# A nanobody against an archaeal peptidase domain

A lone histidine lies on a strand among isoleucine-rich loops at the site considered here. The target is a peptidase A2 domain-containing protein from unclassified Candidatus Altiarchaeales, possibly a single domain of it, and the binder is a nanobody. Every structure and outcome below is computed, and none comes from a binding measurement.

Target sequence: MYSECTMKIKIKGNIPIITPIMIKGSREKIVRMLWDTGARVTMLSWKTLEFCGYEPYLIQKTASVTTANGVVECPIIKVREISLGKFKAKNIDVISHDIPELIRIEGLIGLNFIENFRVCIDYKKGCMEIE

Starting nanobody: QVQLVESGGGVVQPGRSLRLSCAASGSSDPVFAVGWYRQAPGKQRELVASIKVFFGLVNYADSVKGRFTISRDNSKNTMYLQMNSLKPEDTAVYYCYARYVRIDDDDDYDFNDYWGQGTQVTVSS

Backbone model:
Amino acid sequence: MYSECTMKIKIKGNIPIITPIMIKGSREKIVRMLWDTGARVTMLSWKTLEFCGYEPYLIQKTASVTTANGVVECPIIKVREISLGKFKAKNIDVISHDIPELIRIEGLIGLNFIENFRVCIDYKKGCMEIE
Amino acid sequence: QVQLVESGGGVVQPGRSLRLSCAASGSSDPVFAVGWYRQAPGKQRELVASIKVFFGLVNYADSVKGRFTISRDNSKNTMYLQMNSLKPEDTAVYYCYARYVRIDDDDDYDFNDYWGQGTQVTVSS
């Protein structure tokens, strides 16, 4: 029985901003990310990926991203691991994107992470549960 | 107080174009997201297009992809919806929407959502 494996996270404004999320490469970084089921692929800032030892500027493989200025091609790389407590995704595709620092959110957690777990969001209670 | 004011609605023939504008005022908080929703008679309000401002990412409803373009002019605090190749199915009241964010002590995020009054778009022959 795995009742202790359920993680509960308080959310505000129907936009779950989740921390601490660990990004692993040759170095590790704890980041804050927007939990976004509308994003198919997880996205991280260039600065975060470079800190963790990845080199997105050398990557030829890209993914298409729809922006306010049209569709752009962004590098897509394999990140060694992204984790939220016990919930981990290894060798996960991550789009490198230029994200402004103002609100201290380093990226978007997308479906390629989320779909590995059973997730329930209760917007009336302001709670997210992960098992 | 935050005010969102839409303009640019009207009556047009199918295949024609309209450009909606939404001017925002009354807050110094950063804008987290902006968008356009629409509501046809007897239907629920639905998303048409949105921008996650800090990420520069845009989302469109499938029914408008390739025909509608959302844009934003930060210097004028104004959002636009360019609507091309209009169809009778696009007939609705269009509402602009903005989400503002404040980061308080201990990095808690406080979001506040605002809606415009709506502008009518009618596409008919």

Residues are numbered sequentially along each chain, without an antibody numbering scheme. The nanobody's CDR2 loop lies near that histidine, target His97, while CDR3 reaches target Ile15, Ile17 and Arg32. Each variant is compared with the parent sequence, the best design so far, and its changes carry forward only if it becomes the new parent.

## CDR2 and the target strands

Changing valine 31 to isoleucine and valine 58 to alanine gives a predicted gain. Position 31 has no steady target contact in either form. Ala58 keeps the main-chain hydrogen bond to target Thr66, but rests against target Thr66 and Thr67 instead of Thr67 and Ala68. Binder Tyr60 also reaches Thr66, while binder Phe32 loosens from target Ile103. The smaller side chain may let the chains settle together, although neither change is tested alone. This variant becomes the parent sequence.

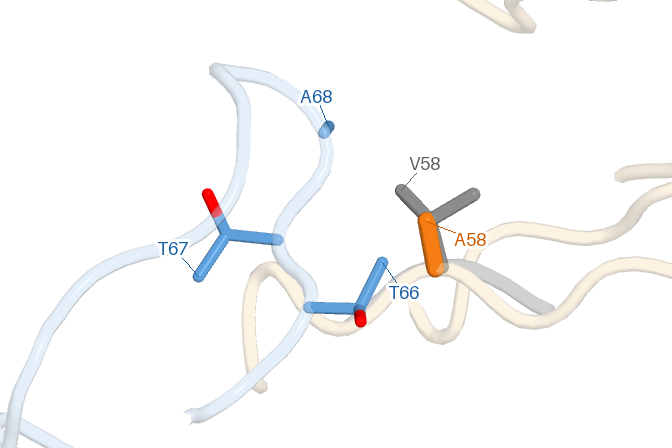
Valine 58 to alanine beside target Thr66, Thr67 and Ala68, with the old side chain gray, the new one orange and target residues blue. Dashes in these pictures mark polar contacts in a single prediction; a bond that most other predictions lack is treated as absent in the text.

Phenylalanine 54 to tryptophan, with phenylalanine 55 to aspartate, is predicted to diminish binding greatly. In the parent, Phe54 touches target Leu102 and Ile103, and Phe55 occupies a hydrophobic patch formed by target Leu34, Ile99, Ile105, Gly107 and Leu108. The variant cannot be placed reliably on the target. Burying a carboxylate in that patch would probably be costly, and the larger ring may add strain.

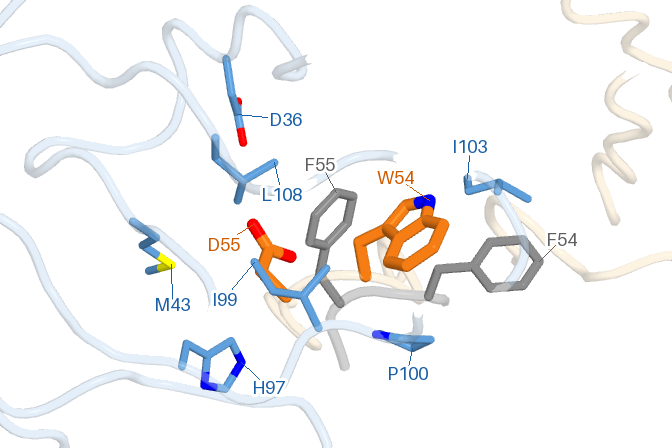
Phenylalanine 55 to aspartate and phenylalanine 54 to tryptophan, near target His97, Ile99, Ile103 and Leu108.

## The isoleucine-rich loops

A predicted loss follows from changing isoleucine 51 to asparagine and arginine 99 to phenylalanine. Ile51 rests against target Ala68, which the polar asparagine only grazes. Phe99 meets target Ile15 as the arginine did, and binder Phe32 and Tyr109 gain contact with target Ile103. Weaker packing at position 51 or a poorly fitting ring at 99 could outweigh those additions.

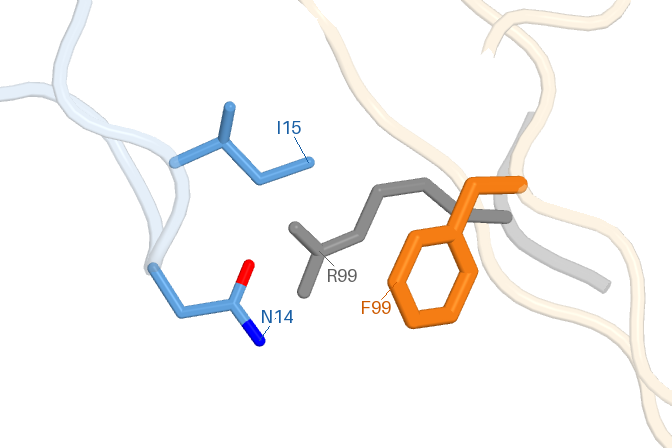
Arginine 99 to phenylalanine beside target Asn14 and Ile15.

Phenylalanine 54 to leucine and aspartate 113 to leucine together leave predicted binding about the same. Leu54 keeps target Ile103 and trades Leu102 for Ile105, while position 113 makes no steady contact either way. Other binder residues add hydrophobic contacts, but binder Asp107 loses its salt bridge to target Arg32. An aliphatic side chain appears tolerable at 54, and the parent sequence stays.

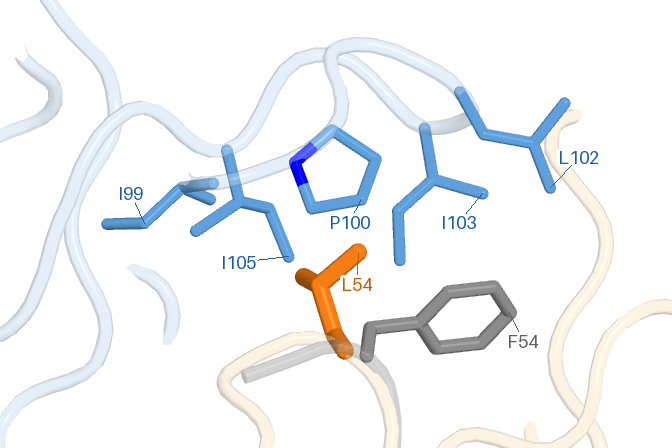
Phenylalanine 54 to leucine among target Ile99, Leu102, Ile103 and Ile105.

## CDR3 and the target arginines

The variant with lysine 52 to leucine and tyrosine 109 to leucine shows a predicted loss. Leu52 gives up the salt bridge to target Asp36 and only brushes target Leu34 and Leu108. Leu109 still lies among target isoleucines, but lacks the tyrosine's contact with target Arg32 and its hydrogen bonds to the backbone of target Ile103 and Arg104. Both positions seem to surrender polar interactions for little new packing.

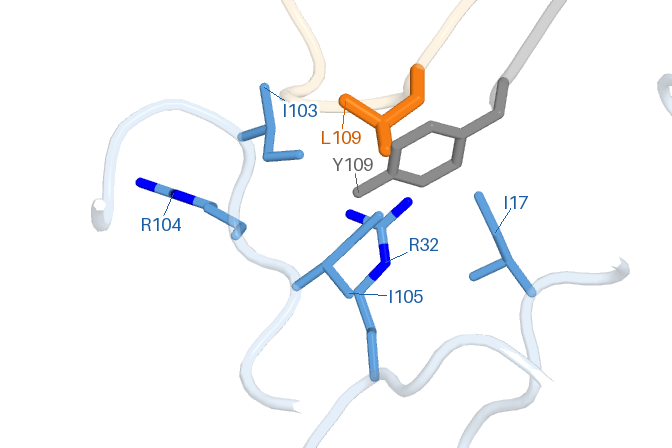
Tyrosine 109 to leucine, with target Ile17, Arg32, Ile103, Arg104 and Ile105.

Isoleucine 51 to tyrosine, combined with tyrosine 109 to tryptophan, brings a large predicted loss. No dependable complex emerges, so only the old contacts offer clues. Tryptophan is bulkier than tyrosine and lacks the hydroxyl that can reach the target backbone, while a ring at 51 may crowd target Ala68 or the nanobody itself.

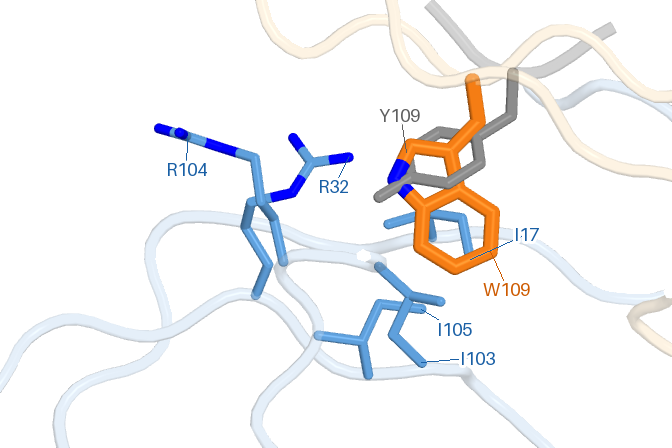
Tyrosine 109 to tryptophan near target Ile17, Arg32 and Arg104.

Changing isoleucine 51 to leucine and tyrosine 109 to arginine is predicted to diminish binding sharply. The nanobody's placement is again uncertain. Leucine is a conservative replacement, whereas arginine brings positive charge to a position beside target Arg32 and Arg104. Repulsion is plausible, though the pair does not isolate it.

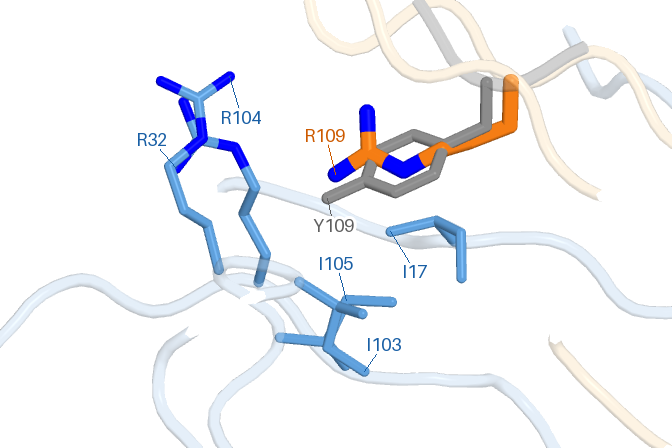
Tyrosine 109 to arginine beside target Arg32, Arg104 and Ile105.

With phenylalanine 32 to aspartate and aspartate 107 to methionine, the predicted loss is large. In the parent, binder Phe32 lightly touches target Leu34, Ile103 and Ile105, and Asp107 forms salt bridges with target Arg32 and Arg104. The variant yields no trustworthy arrangement, perhaps because it puts a charge beside a nonpolar surface while removing one from a charged surface.

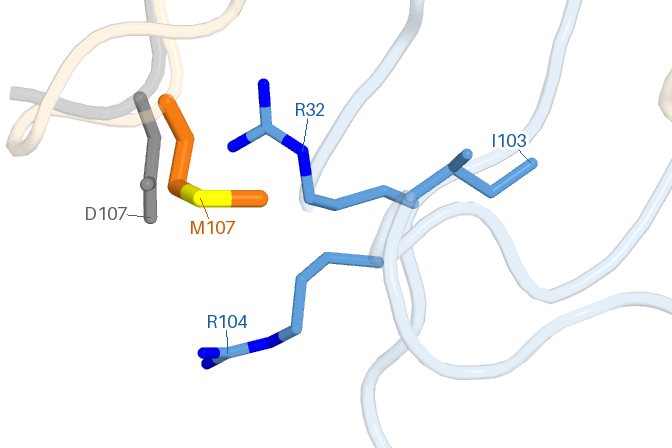
Aspartate 107 to methionine, with target Arg32, Ile103 and Arg104.

## CDR2 between target Asp36 and Ala68

Isoleucine 51 to leucine and lysine 52 to arginine produce a predicted loss. Leu51 still meets target Ala68. Arg52 preserves the salt bridge to target Asp36 but loses the lysine's contact with target Leu34, suggesting that nonpolar packing matters here and that keeping the charge is not enough.

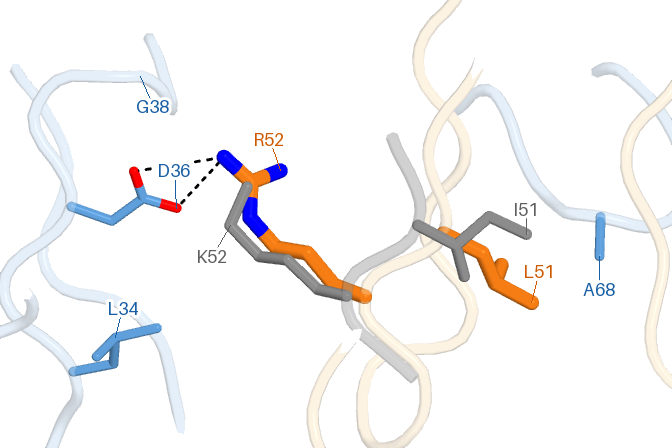
Lysine 52 to arginine and isoleucine 51 to leucine, near target Leu34, Asp36 and Ala68.

Lysine 52 to asparagine, paired with phenylalanine 55 to isoleucine, is predicted to diminish binding severely. No reliable complex is available to inspect. Both parent residues touch target Leu34, and shrinking them while leaving a polar group at 52 may cover the hydrophobic patch poorly. Asparagine also cannot form the lysine's salt bridge.

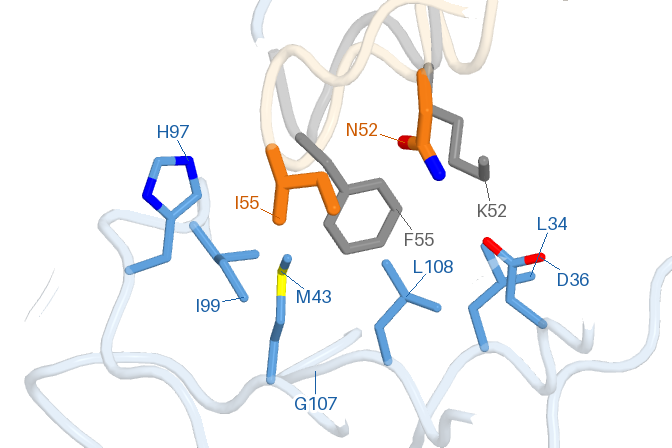
Phenylalanine 55 to isoleucine and lysine 52 to asparagine, with target Leu34, Asp36, Ile99 and Leu108.

Changing glycine 56 to asparagine and arginine 99 to leucine is predicted to boost binding. Gly56's main-chain hydrogen bond to target Ala68 gives way to light contacts between Asn56 and target Thr66 through Asn69 and His97. Leu99 keeps the contact with target Ile15, a nonpolar partner that may suit leucine better than arginine. The contacts do not clearly explain the gain. This variant becomes the parent sequence.

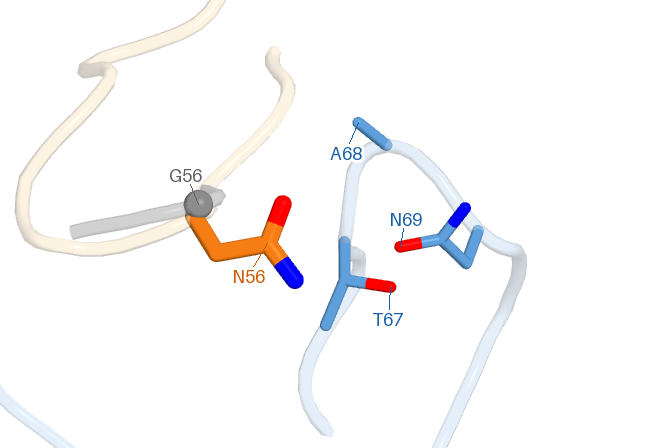
Glycine 56 to asparagine beside target Thr67, Ala68 and Asn69.

## Around target Ile103 and Thr66

A large predicted loss accompanies phenylalanine 54 to tryptophan and leucine 99 to phenylalanine. Trp54 keeps target Ile103 and adds Ile105, and Phe99 still meets target Ile15, but the binder's own Ile103 loses contact with target Ile103. These modest shifts hardly explain so large an effect. Both changes appear in earlier losing variants, so extra bulk may fit poorly at either position.

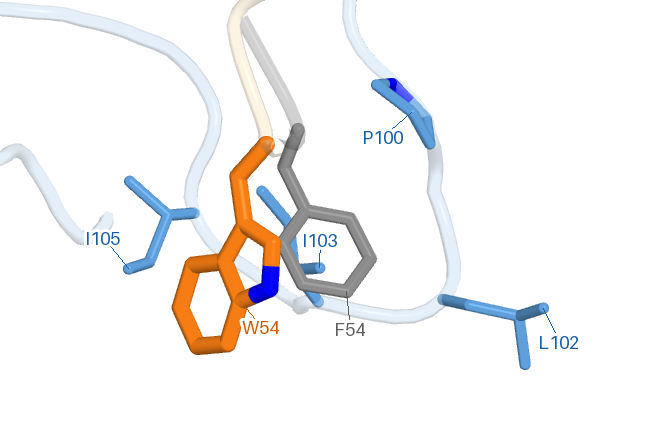
Phenylalanine 54 to tryptophan near target Pro100, Leu102, Ile103 and Ile105.

Alanine 58 to tyrosine, with aspartate 108 to glutamine, gives a predicted loss. Tyr58 retains the main-chain bond to target Thr66 and extends to target Ala68, which binder Ile51 no longer reaches. Gln108 loses the salt bridge to target Lys12, although binder Asp110 takes it over. Since contacts are mostly exchanged, the cause is unclear, but the ring may displace a neighbor.

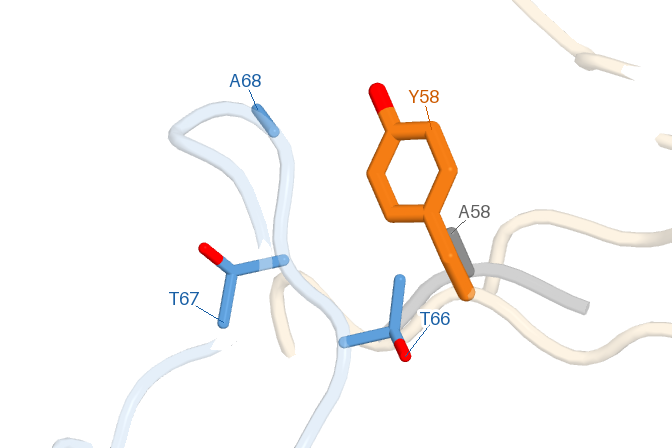
Alanine 58 to tyrosine beside target Thr66, Thr67 and Ala68.

## CDR3 over target Ile15 and Ile17

Aspartate 107 to glutamine and tyrosine 109 to valine are together predicted to diminish binding. Gln107 has no steady contact where the aspartate paired with target Arg32 and Arg104. Val109 reaches only target Ile17, apparently too short to span the tyrosine's site, and has no hydroxyl to offer the target backbone.

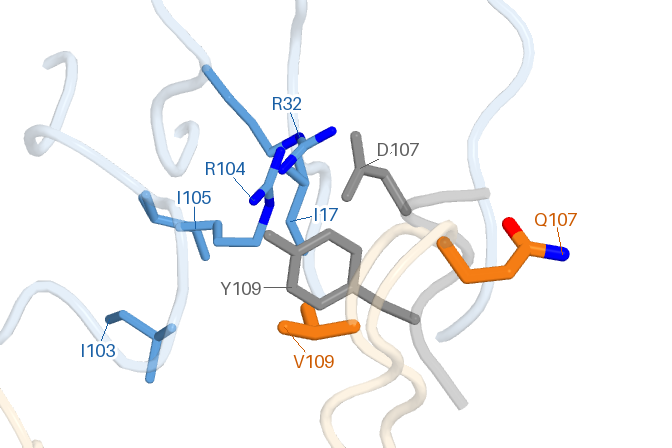
Tyrosine 109 to valine and aspartate 107 to glutamine, near target Ile17, Arg32 and Arg104.

For tyrosine 109 to alanine and phenylalanine 111 to proline, the result is a predicted loss. Ala109 keeps only target Ile17, and Pro111 touches target Lys12 instead of Ile15 and Ile17. Binder Phe55 also loses target Leu34 and Ile105. New hydrogen bonds to target Asn14 and Asn69 seem unable to repay the lost hydrophobic cover.

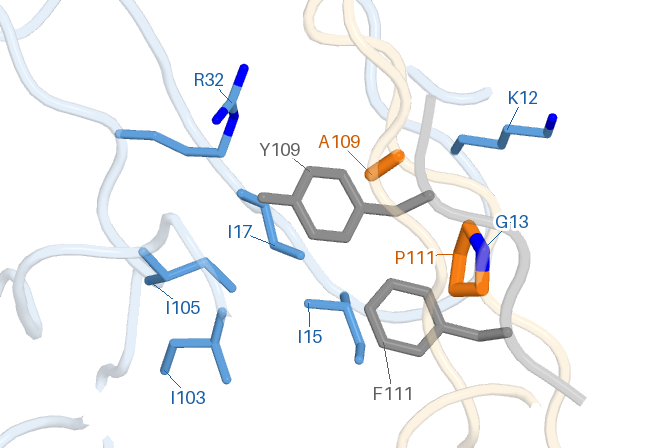
Tyrosine 109 to alanine and phenylalanine 111 to proline, with target Lys12, Ile15, Ile17 and Arg32.

## The hydrophobic patch beside target His97

Changing phenylalanine 55 to valine and isoleucine 103 to glutamine leads to a predicted loss. Val55 keeps the backbone hydrogen bond to target His97 and contact with target Ile99 and Leu108. Binder Phe54 shifts from target Ile103 to Leu34 and Leu108, while binder Lys52 loses Leu34. Gln103 only skims target Ile103, so the cost may lie in leaving that residue less covered.

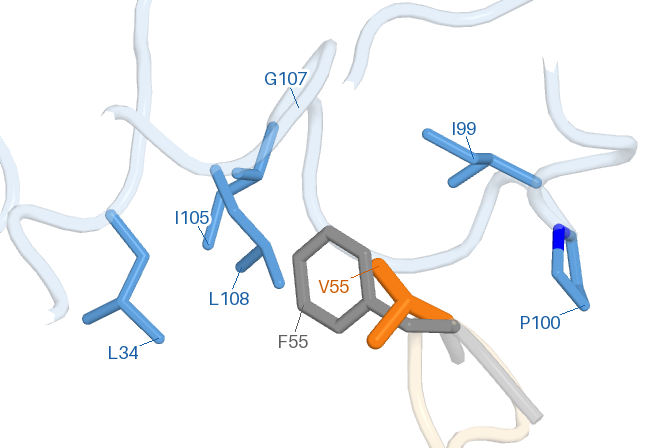
Phenylalanine 55 to valine among target Leu34, Ile99, Ile105 and Leu108.

Lysine 52 to leucine, together with phenylalanine 55 to threonine, yields a predicted gain. Leu52 forfeits the salt bridge to target Asp36 but sits against target Leu34 and Leu108. Thr55 keeps the backbone bond to target His97 and touches target Ile99 and Leu108, while binder Phe54 gains target Leu34 and Ile99. Leu52 made only faint contact in the earlier variant that retained Phe55, so a smaller residue at 55 may let its neighbors into the patch. This variant becomes the parent sequence.

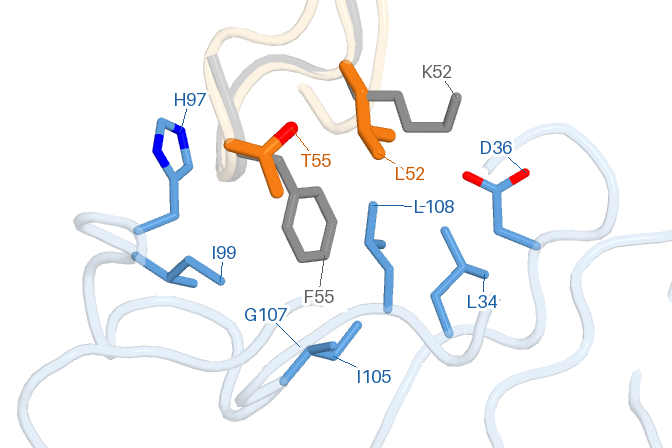
Phenylalanine 55 to threonine and lysine 52 to leucine, with target Leu34, Asp36, His97, Ile99 and Leu108.

## The CDR3 aromatic pair

Tyrosine 109 to phenylalanine, with phenylalanine 111 to proline, is predicted to diminish binding greatly. Phe109 retains only target Ile17, losing contact with target Arg32 and Ile105 and hydrogen bonds to target Lys12, Ile103 and Arg104. Pro111 leaves target Ile15 and Ile17 and finds no steady partner. The missing hydroxyl may matter, but proline also removes an aromatic ring and may reshape the loop.

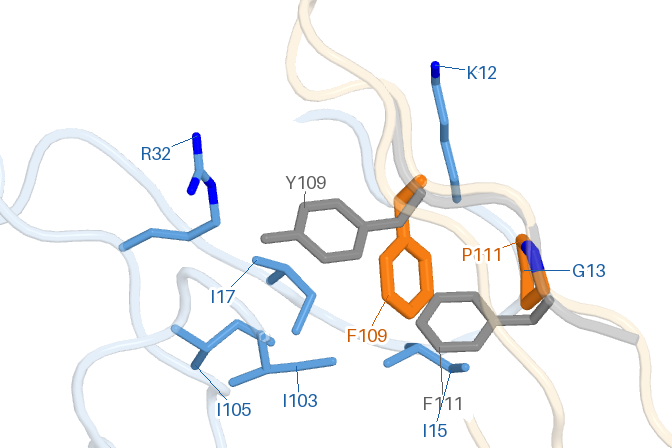
Tyrosine 109 to phenylalanine and phenylalanine 111 to proline, near target Lys12, Ile15, Ile17 and Arg32.

## The whole interface

The best design carries valine 31 to isoleucine, lysine 52 to leucine, phenylalanine 55 to threonine, glycine 56 to asparagine, valine 58 to alanine and arginine 99 to leucine. It shows a large predicted gain over the start, with moderate confidence in the modelled interface.

Final nanobody: QVQLVESGGGVVQPGRSLRLSCAASGSSDPIFAVGWYRQAPGKQRELVASILVFTNLANYADSVKGRFTISRDNSKNTMYLQMNSLKPEDTAVYYCYALYVRIDDDDDYDFNDYWGQGTQVTVSS

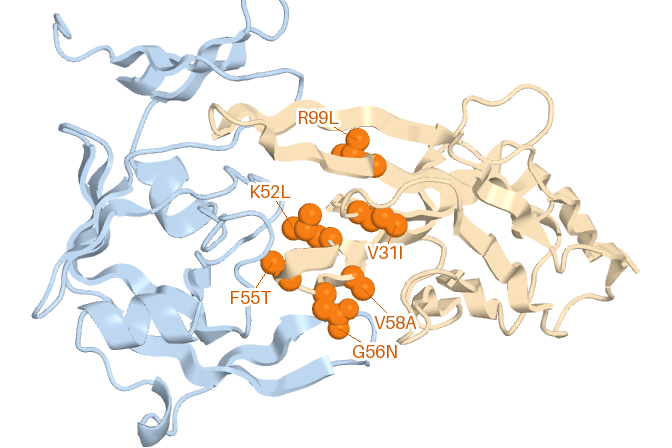
The final complex, with the target pale blue, the binder pale orange and side chains that differ from the start as orange spheres.

The predictions favor a CDR2 that covers target Leu34, Ile99 and Leu108 as a unit, with leucine at 52, phenylalanine at 54 and a small threonine at 55. Main-chain hydrogen bonds hold this loop in place, joining binder Thr55 to target His97, binder Asn56 to target Ala68 and binder Ala58 to target Thr66. Isoleucine remains the preferred residue at binder position 51.

In CDR3, they favor leucine at 99 and phenylalanine at 111 over target Ile15, and isoleucine at 103 against target Ile103. Tyrosine suits position 109, where it combines packing with hydrogen bonds to the target backbone. Every variant replacing it shows a predicted loss.

They disfavor aspartate at binder positions 32 and 55, tryptophan at 54, aromatic rings at 58 and 99, proline at 111 and removal of the charge at 107. Because all the changes come in pairs, these preferences are inferences about combinations, and a side chain is best judged together with its neighbors.